A surface that mixes acidic side chains with exposed nonpolar ones poses two problems at once: a binder has to cover the greasy patches without burying carboxylates that lack a partner. The antibody Fv described here faced such a site, formed by helices and loops of a carrier domain-containing protein from a Pseudomonadota bacterium.

Target sequence: MLSALTLDPDIRGVSLNPTDVVQNIIRILRTEFPVLLDIDLQPTTTLLSSGLLDSFAMVTLLASLEQGYAINVDADTLDVMLFETPESIASIVLDAKYHSKG

Starting Fv: VH: DVQLQESGPSLVKPSQTLSLTCSVTGDSVTMKYWSWIRKFPGNRLEYMGFVKDPGKIDYNPSLKSRISITRDTSKNQYYLDLNSVTTEDTATYYCANGYFRYWGQGTLVTVSA VL: DIVLTQSPATLSVTPGNSVSLSCRASQSIEQDLHWYQQKSHESPRLLIKYARLHSSGIPSRFSGSGSGTDFTLSINSVETEDFGMYFCQQVGDDPETFGGGTKLEIK

Predicted structure:
Amino acid sequence: MLSALTLDPDIRGVSLNPTDVVQNIIRILRTEFPVLLDIDLQPTTTLLSSGLLDSFAMVTLLASLEQGYAINVDADTLDVMLFETPESIASIVLDAKYHSKG
Amino acid sequence: DVQLQESGPSLVKPSQTLSLTCSVTGDSVTMKYWSWIRKFPGNRLEYMGFVKDPGKIDYNPSLKSRISITRDTSKNQYYLDLNSVTTEDTATYYCANGYFRYWGQGTLVTVSA
Amino acid sequence: DIVLTQSPATLSVTPGNSVSLSCRASQSIEQDLHWYQQKSHESPRLLIKYARLHSSGIPSRFSGSGSGTDFTLSINSVETEDFGMYFCQQVGDDPETFGGGTKLEIK
Repeated sequence: MLSALTLDPDIRGVSLNPTDVVQNIIRILRTEFPVLLDIDLQPTTTLLSSGLLDSFAMVTLLASLEQGYAINVDADTLDVMLFETPESIASIVLDAKYHSKG
Repeated sequence: DVQLQESGPSLVKPSQTLSLTCSVTGDSVTMKYWSWIRKFPGNRLEYMGFVKDPGKIDYNPSLKSRISITRDTSKNQYYLDLNSVTTEDTATYYCANGYFRYWGQGTLVTVSA
Repeated sequence: DIVLTQSPATLSVTPGNSVSLSCRASQSIEQDLHWYQQKSHESPRLLIKYARLHSSGIPSRFSGSGSGTDFTLSINSVETEDFGMYFCQQVGDDPETFGGGTKLEIK
């Protein structure tokens, strides 16, 4: 099981496996939000519409992703619906990596 | 909801400049990745370029000498100028935002004498 | 430029059956491939990002797979609203390019 905290800041521009990113996000969700430990989190589990995440959780999660993946996400342009599932959260990370190549 | 709408002329003569406007409305109007894509007759899609906050522009090299993408954040609009058009520039033009998550409805531009 | 070759050009299917659409890249793009649906008189709709990640609100009957040069979009139990054009797009190398499309039509 890969941890986001094991990622080296120097891997910017290296292709990330989308499946690994999703699994790492699920691990972060369980680690950061203990109420989710009893939830069977799947890549497509709804988080916002189900009420499992709130605005504090989204901010905390974004900060963890920025630190763990060494990325900078422009919160002013972020579509909050991207926090709906572990898959859509993973696209935030991959989009940030894609943009940093430029 | 983010909504995008293209506007501009539907007919342009060869050698002229094609100028289009994309107007953006909705809850997330501050998105920074403003793109143009076109679809030729025969269903071929071509990425034209984008503009991001000041100083970041990326144009398809095939258009680089003829294209300009600009924006006016006070109006929530961004613009496409394509110089020296030919009949080969006849296409449906789309604006897109949010890393291609939001698309306008498209506007057909015909280049004809 | 990276060429994306989509096949078949047209795919006829009876609603309820499952289909797979192919996109092949002229060189490795790792997993940097997106899929779009475009119905008649509509704008493109982003379905799948990075080969396999669902865009928000996309039904689970759509799934993506593949890496490197060979990619597949699968539609499990096709519904009547699924008919239309499907395009792949690579974002791994500049300039970004699109495939030629697959038309999904009712049999």

Binder residues carry the prefix H: (heavy chain) or L: (light chain), and target residues have none. Numbering is sequential along each chain and follows no antibody scheme. Nothing was assayed: every structure and outcome came from computational prediction. Each variant was built on, and compared with, the best design so far, called the template.

H:K32→F + L:E96→D left predicted affinity about the same. In CDR-H1, phenylalanine lay against T77 just as lysine had. In CDR-L3, the shorter aspartate gave up the glutamate's hydrogen bond to Y98, and elsewhere H:K56 lost its bond to the G102 backbone. Either these bonds mattered little or the ring offset their loss. Neither mutation was kept.

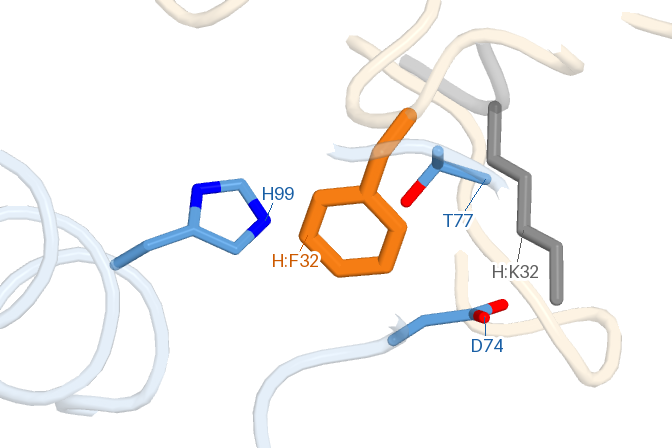
H:K32→F, with the old side chain in gray, the new one in orange, and target residues D74, T77 and H99 in blue. In every panel, a dashed line is a polar contact in that particular model; the discussion ignores those that don't recur across predictions.

With H:G98→Y, predicted affinity rose, and the variant became the template. This CDR-H3 glycine had made no steady contact, whereas tyrosine rested against H99, plausibly filling unused space. The pose also shifted: H:Y102 settled against D79 and L:S56 hydrogen-bonded to the M81 backbone, while H:K32 left T77, H:Y33 left H99 and H:K56 lost its bond to G102. The benefit may therefore have extended beyond the ring itself.

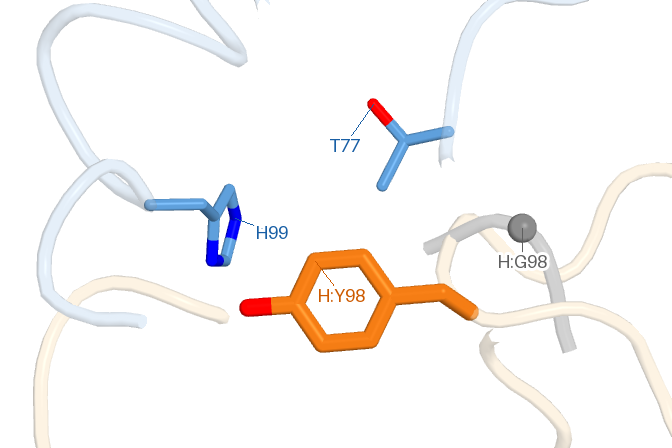
H:G98→Y beside target residues T77 and H99.

H:D53→K gave a poorer predicted binder and was dropped. Neither side chain at this CDR-H2 position touched the target consistently, and H:M31 and H:K32 actually gained contacts with D76 and T77, respectively. The contacts did not explain the decline, but adding positive charge against an acidic site was evidently no guarantee of improvement.

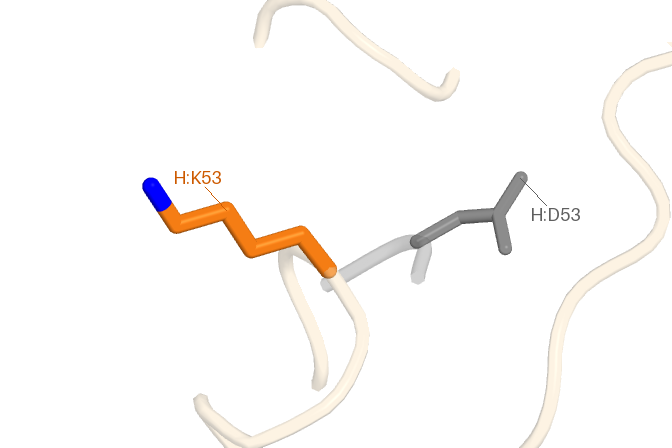
H:D53→K, with no target residue near enough to be drawn.

L:D32→V made little difference to predicted binding, so the template stood. The CDR-L1 aspartate had only grazed Y98, and valine packed against it. L:Y50 also gained contact with Y98 and a hydrogen bond to the L94 backbone, while H:Y98 bonded to the H99 backbone. A nonpolar neighbor generally suits an aromatic ring, yet these additions brought no net advantage.

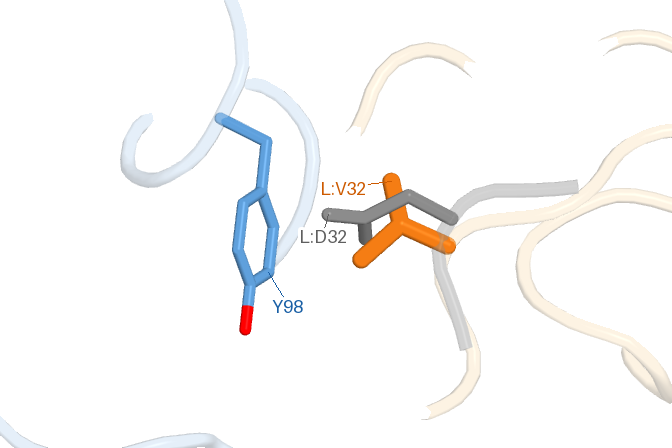
L:D32→V next to the target's Y98.

Predicted affinity fell sharply with L:L53→M, which was rejected. The CDR-L2 leucine had nestled among P18, E87, A90 and S91, bridging two helical segments; with methionine, the Fv could not be placed reliably on the target. Both residues are hydrophobic and similar in size, which suggested that leucine's branched shape mattered here.

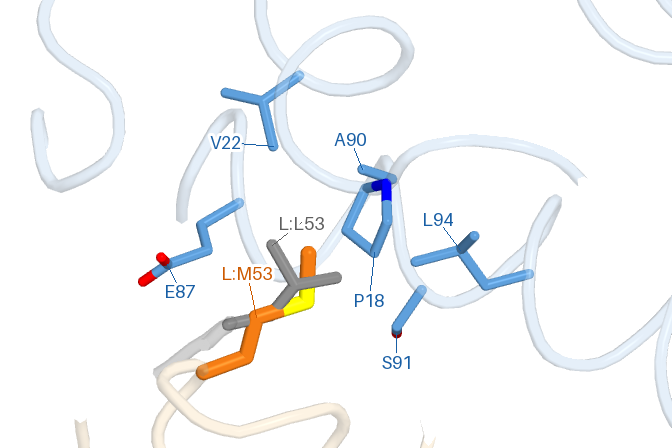
L:L53→M among target residues P18, V22, E87, A90, S91 and L94.

After H:Y99→N, predicted affinity held roughly level, and the tyrosine was retained. Its ring in CDR-H3 had touched T77, D95 and H99, whereas asparagine hydrogen-bonded to D79. The neighboring H:Y98 traded its H99 contact for a bond to the D79 backbone, and H:R101 reached M81. The loop seemed able to exchange one set of interactions for another of similar worth.

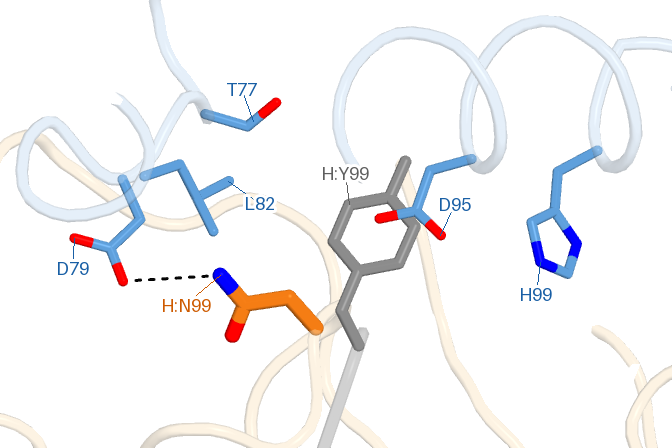
H:Y99→N with target residues T77, D79, L82, D95 and H99.

H:Y98→W + H:Y99→T + L:L53→Q was predicted to diminish binding greatly and was discarded. The two tyrosines had together covered T77, D95 and H99, and the leucine had occupied the patch around P18 and A90. No trustworthy pose emerged, so there were no new contacts to read. A polar replacement for leucine was a reasonable suspect, given the methionine result, but the CDR-H3 mutations could also have contributed.

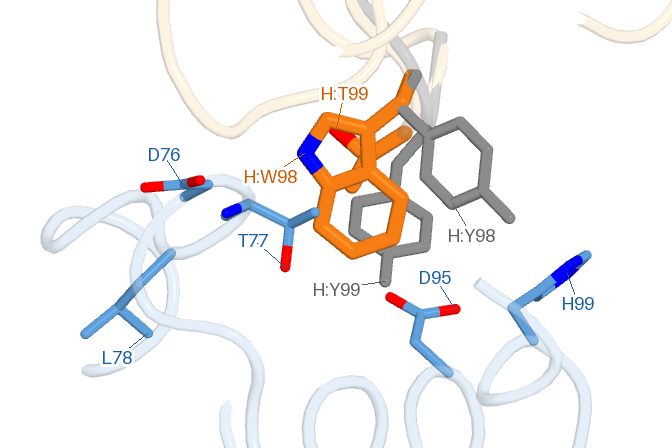
H:Y98→W + H:Y99→T, laid onto the template's pose near D76, T77, L78, D95 and H99.

For H:Y33→H + H:Y99→H, predicted affinity decreased, and both tyrosines stayed. In CDR-H1, H:Y33 had lain against D76 and T77, while its replacement touched H99 instead. The CDR-H3 histidine kept contact with D95 and hydrogen-bonded to it, but no longer reached T77 or H99. Although H:K32 picked up T77, the smaller rings may have covered this region less well. Their separate effects were unresolved.

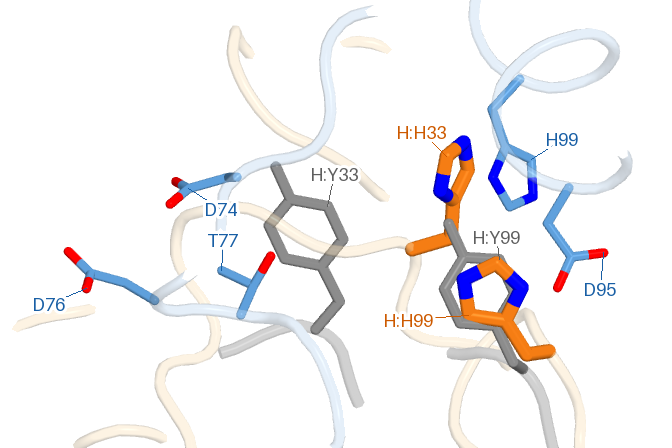
H:Y33→H + H:Y99→H with target residues D74, D76, T77, D95 and H99.

L:R52→V was predicted to boost binding and was carried forward. Both side chains at this CDR-L2 position leaned on P18, so the contacts alone did not account for the gain. One inference was that compact valine met the nonpolar proline ring without the cost of immobilizing and partly desolvating a long, charged chain.

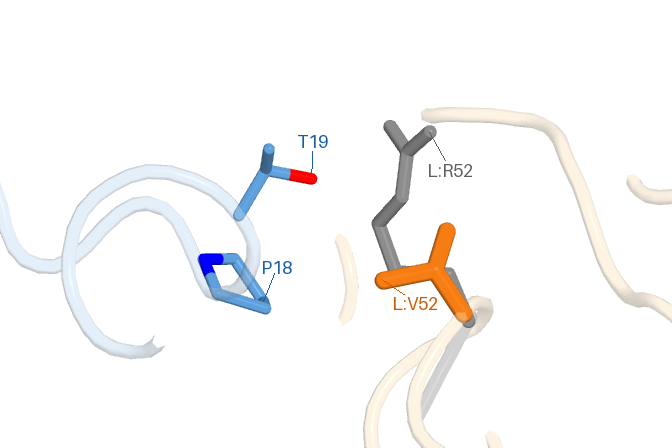
L:R52→V near the target's P18 and T19.

H:K52→Y + H:Y99→H + L:Y50→R produced a far poorer predicted binder, which had no dependable pose and was set aside. In the template, H:K52 of CDR-H2 had no steady contact and H:Y99 touched D95. L:Y50 of CDR-L2 did much more, packing against P18, L94 and D95 and hydrogen-bonding to both the side chain and backbone of D95. Arginine can pair with aspartate but would hardly reproduce that ring's fit, making it a likely, though unisolated, cause.

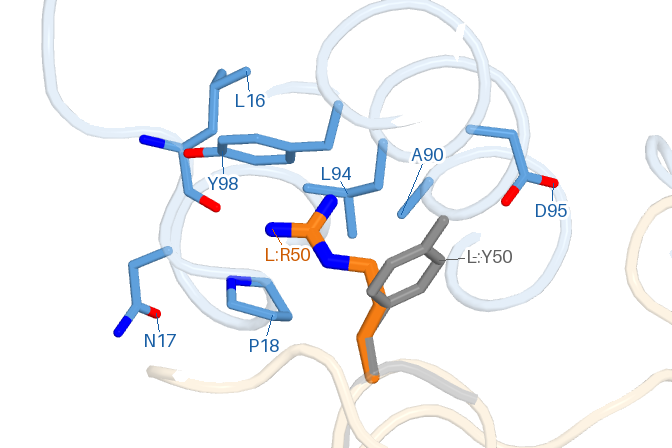
L:Y50→R, laid onto the template's pose among target residues including P18, L94, D95 and Y98.

With L:D32→V + L:A51→V + L:V91→D, predicted affinity increased, and all three mutations entered the template. None of the old residues had held a steady contact in the preceding template. Now L:V32 lay against Y98, and L:D91 in CDR-L3 touched and hydrogen-bonded to H99, while L:V51 in CDR-L2 stayed out of contact. Elsewhere, H:D58 formed a salt bridge with K101 and H:Y98 reached T77. Since L:D32→V alone had been neutral earlier, a polar partner for the histidine was an attractive explanation, but the gain could be assigned only to the combination.

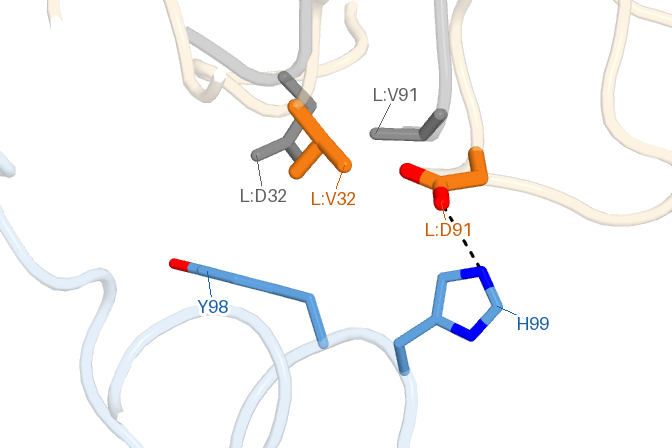
L:D32→V + L:V91→D beside target residues Y98 and H99.

L:G92→L had no clear effect on predicted affinity and was not adopted. Leucine gave this previously unengaged CDR-L3 position a contact with Y98, and L:E30 gained a hydrogen bond to the same residue. However, K101 lost both its contact with H:F50 and its salt bridge with H:D58, so the changes may have canceled out.

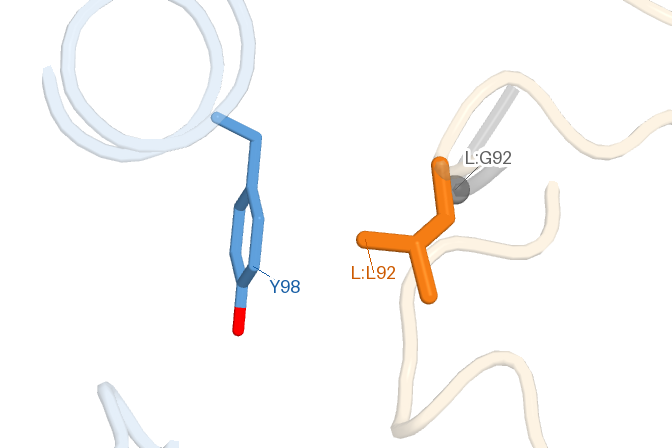
L:G92→L next to the target's Y98.

H:S28→T + L:Q31→R yielded a better predicted binder, which became the template. The CDR-H1 position made no steady contact before or after, and the CDR-L1 arginine rested on P18 as glutamine had. H:Y99 gained a hydrogen bond to the G102 backbone, while L:H54 lost its side-chain bond to E87 and L:D91 came close to the like-charged D95. These mixed changes offered no clear explanation, and neither mutation was tested alone.

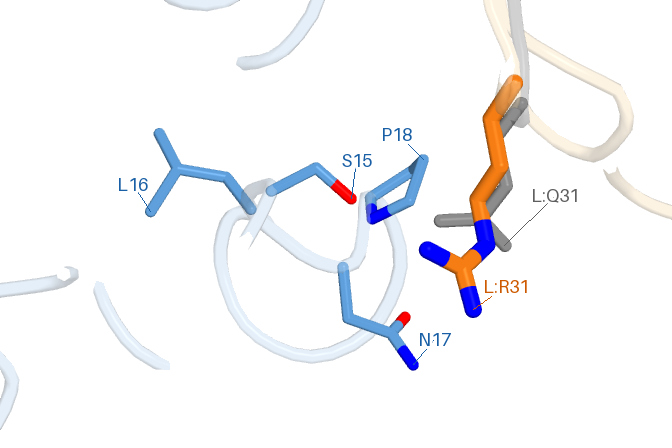
L:Q31→R with target residues S15, L16, N17 and P18.

Predicted binding was essentially unchanged by H:Y102→V, so the template was kept. The CDR-H3 tyrosine had packed against D79 and hydrogen-bonded to it, whereas valine scarcely reached it. Neighbors appeared to compensate: H:N97 bonded to D79, and H:R101 lay against D79 and M81. Having a partner for this carboxylate may have mattered more than which residue supplied it.

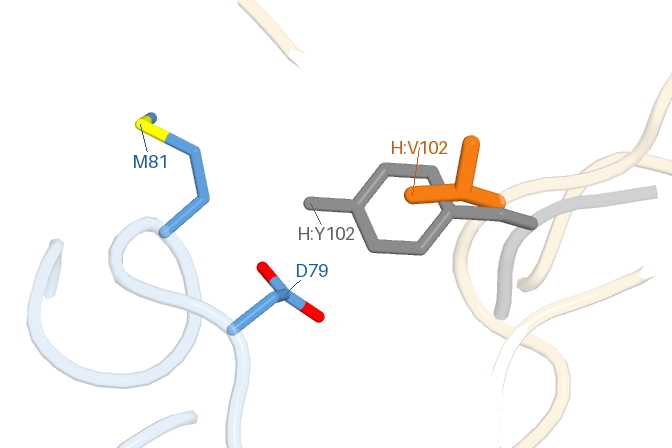
H:Y102→V near the target's D79 and M81.

On introducing L:R31→E, predicted affinity fell, and arginine was retained. Glutamate still touched P18, but more distant contacts changed. H:Y98 lost its H99 contact and its bond to the K101 backbone, packing against K101 instead, and H:D58 stopped packing on that lysine. New interactions of H:K56 with the K101 backbone and L:Y50 with S91 did not make up the difference. The charge reversal may have been unfavorable against an acidic target, although arginine had formed no salt bridge.

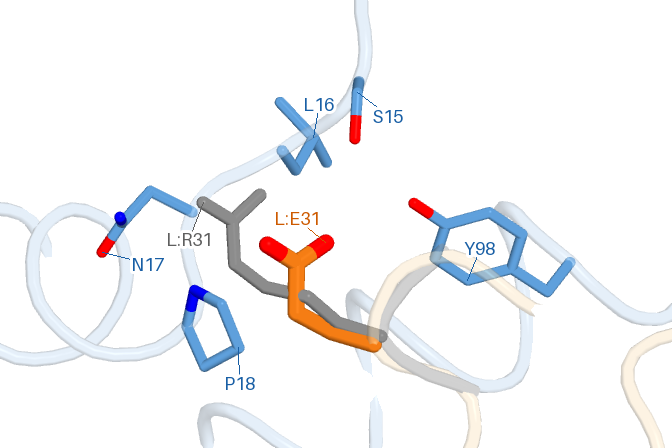
L:R31→E with target residues S15, L16, N17, P18 and Y98.

H:Y98→N + L:H54→K was predicted to diminish binding and was not carried forward. The tyrosine had touched T77 and H99 and hydrogen-bonded to the backbone of K101 and G102; asparagine merely brushed D79. In CDR-L2, the histidine's backbone had bonded to E87, whereas lysine made only glancing contact with T44 and E87. CDR-H1 also lost its bonds to the L78 and D76 backbones, though new contacts formed at D79, L82 and N17. Both mutated positions gave up interactions, so either could have been responsible.

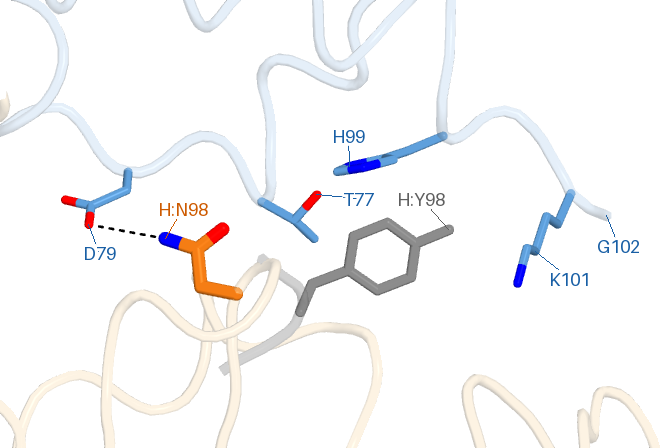
H:Y98→N among target residues T77, D79, H99, K101 and G102.

L:V32→I decreased predicted affinity, and valine stayed. Both residues packed against Y98, but with isoleucine, H:T30 lost its bond to the L78 backbone, H:M31 its contact with D79 and H:Y33 its bond to D74. H:K56 and L:H54 gained bonds to the K101 backbone and E87, respectively. The extra carbon may have nudged the target away from CDR-H1.

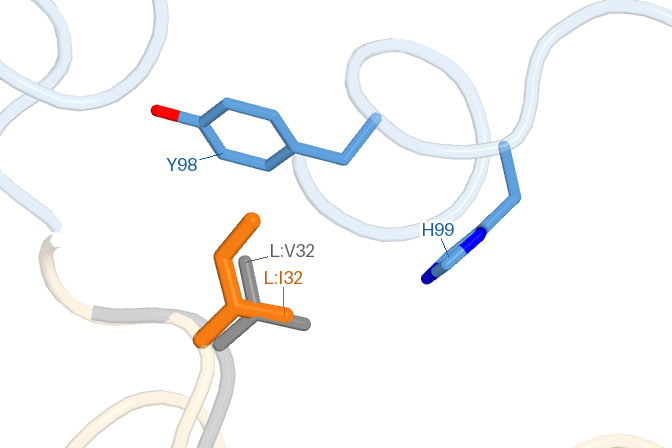
L:V32→I beside the target's Y98 and H99.

The best design overall carried H:S28→T + H:G98→Y + L:Q31→R + L:D32→V + L:A51→V + L:R52→V + L:V91→D. It was a far better predicted binder than the starting Fv, and its interface was modeled with confidence.

Final Fv: VH: DVQLQESGPSLVKPSQTLSLTCSVTGDTVTMKYWSWIRKFPGNRLEYMGFVKDPGKIDYNPSLKSRISITRDTSKNQYYLDLNSVTTEDTATYYCANYYFRYWGQGTLVTVSA VL: DIVLTQSPATLSVTPGNSVSLSCRASQSIERVLHWYQQKSHESPRLLIKYVVLHSSGIPSRFSGSGSGTDFTLSINSVETEDFGMYFCQQDGDDPETFGGGTKLEIK

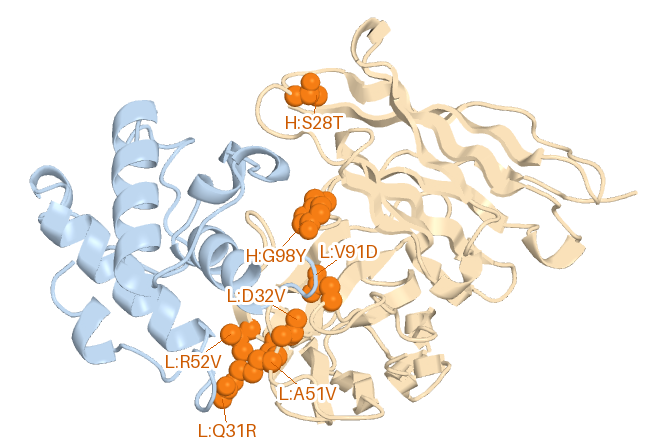
The whole final complex, with the target in pale blue, the binder in pale orange and side chains that differ from the start as orange spheres.

The predictions favored a binder that met the helical patch around P18, A90 and L94 with closely fitting nonpolar groups in CDR-L2: leucine at L:53, compact valine at L:52, and tyrosine at L:50, which also hydrogen-bonded to D95. Nearby, they preferred arginine to glutamate at L:31, and valine to isoleucine at L:32, against Y98. In CDR-H3 they favored tyrosine at H:98, covering T77 and H99 while bonding to the target's C-terminal backbone.

Around these positions, the favored model paired charges, though most pairs were never tested: L:K49 with D95, H:R101 with D79, H:K52 with D76, and H:D58, L:D94 and L:E96 with K101. L:D91, acquired in a combination, lay against H99 and bonded through its backbone to S100. H:99 tolerated asparagine and H:102 valine, each with new contacts at D79. The predictions argued most strongly against variants that replaced L:L53, even conservatively, or L:Y50, the latter tried only alongside other mutations. They also disfavored lysine at H:53 and shrinking both H:Y33 and H:Y99 to histidine, and they gave no reward for a new contact at Y98 that came at the expense of those at K101.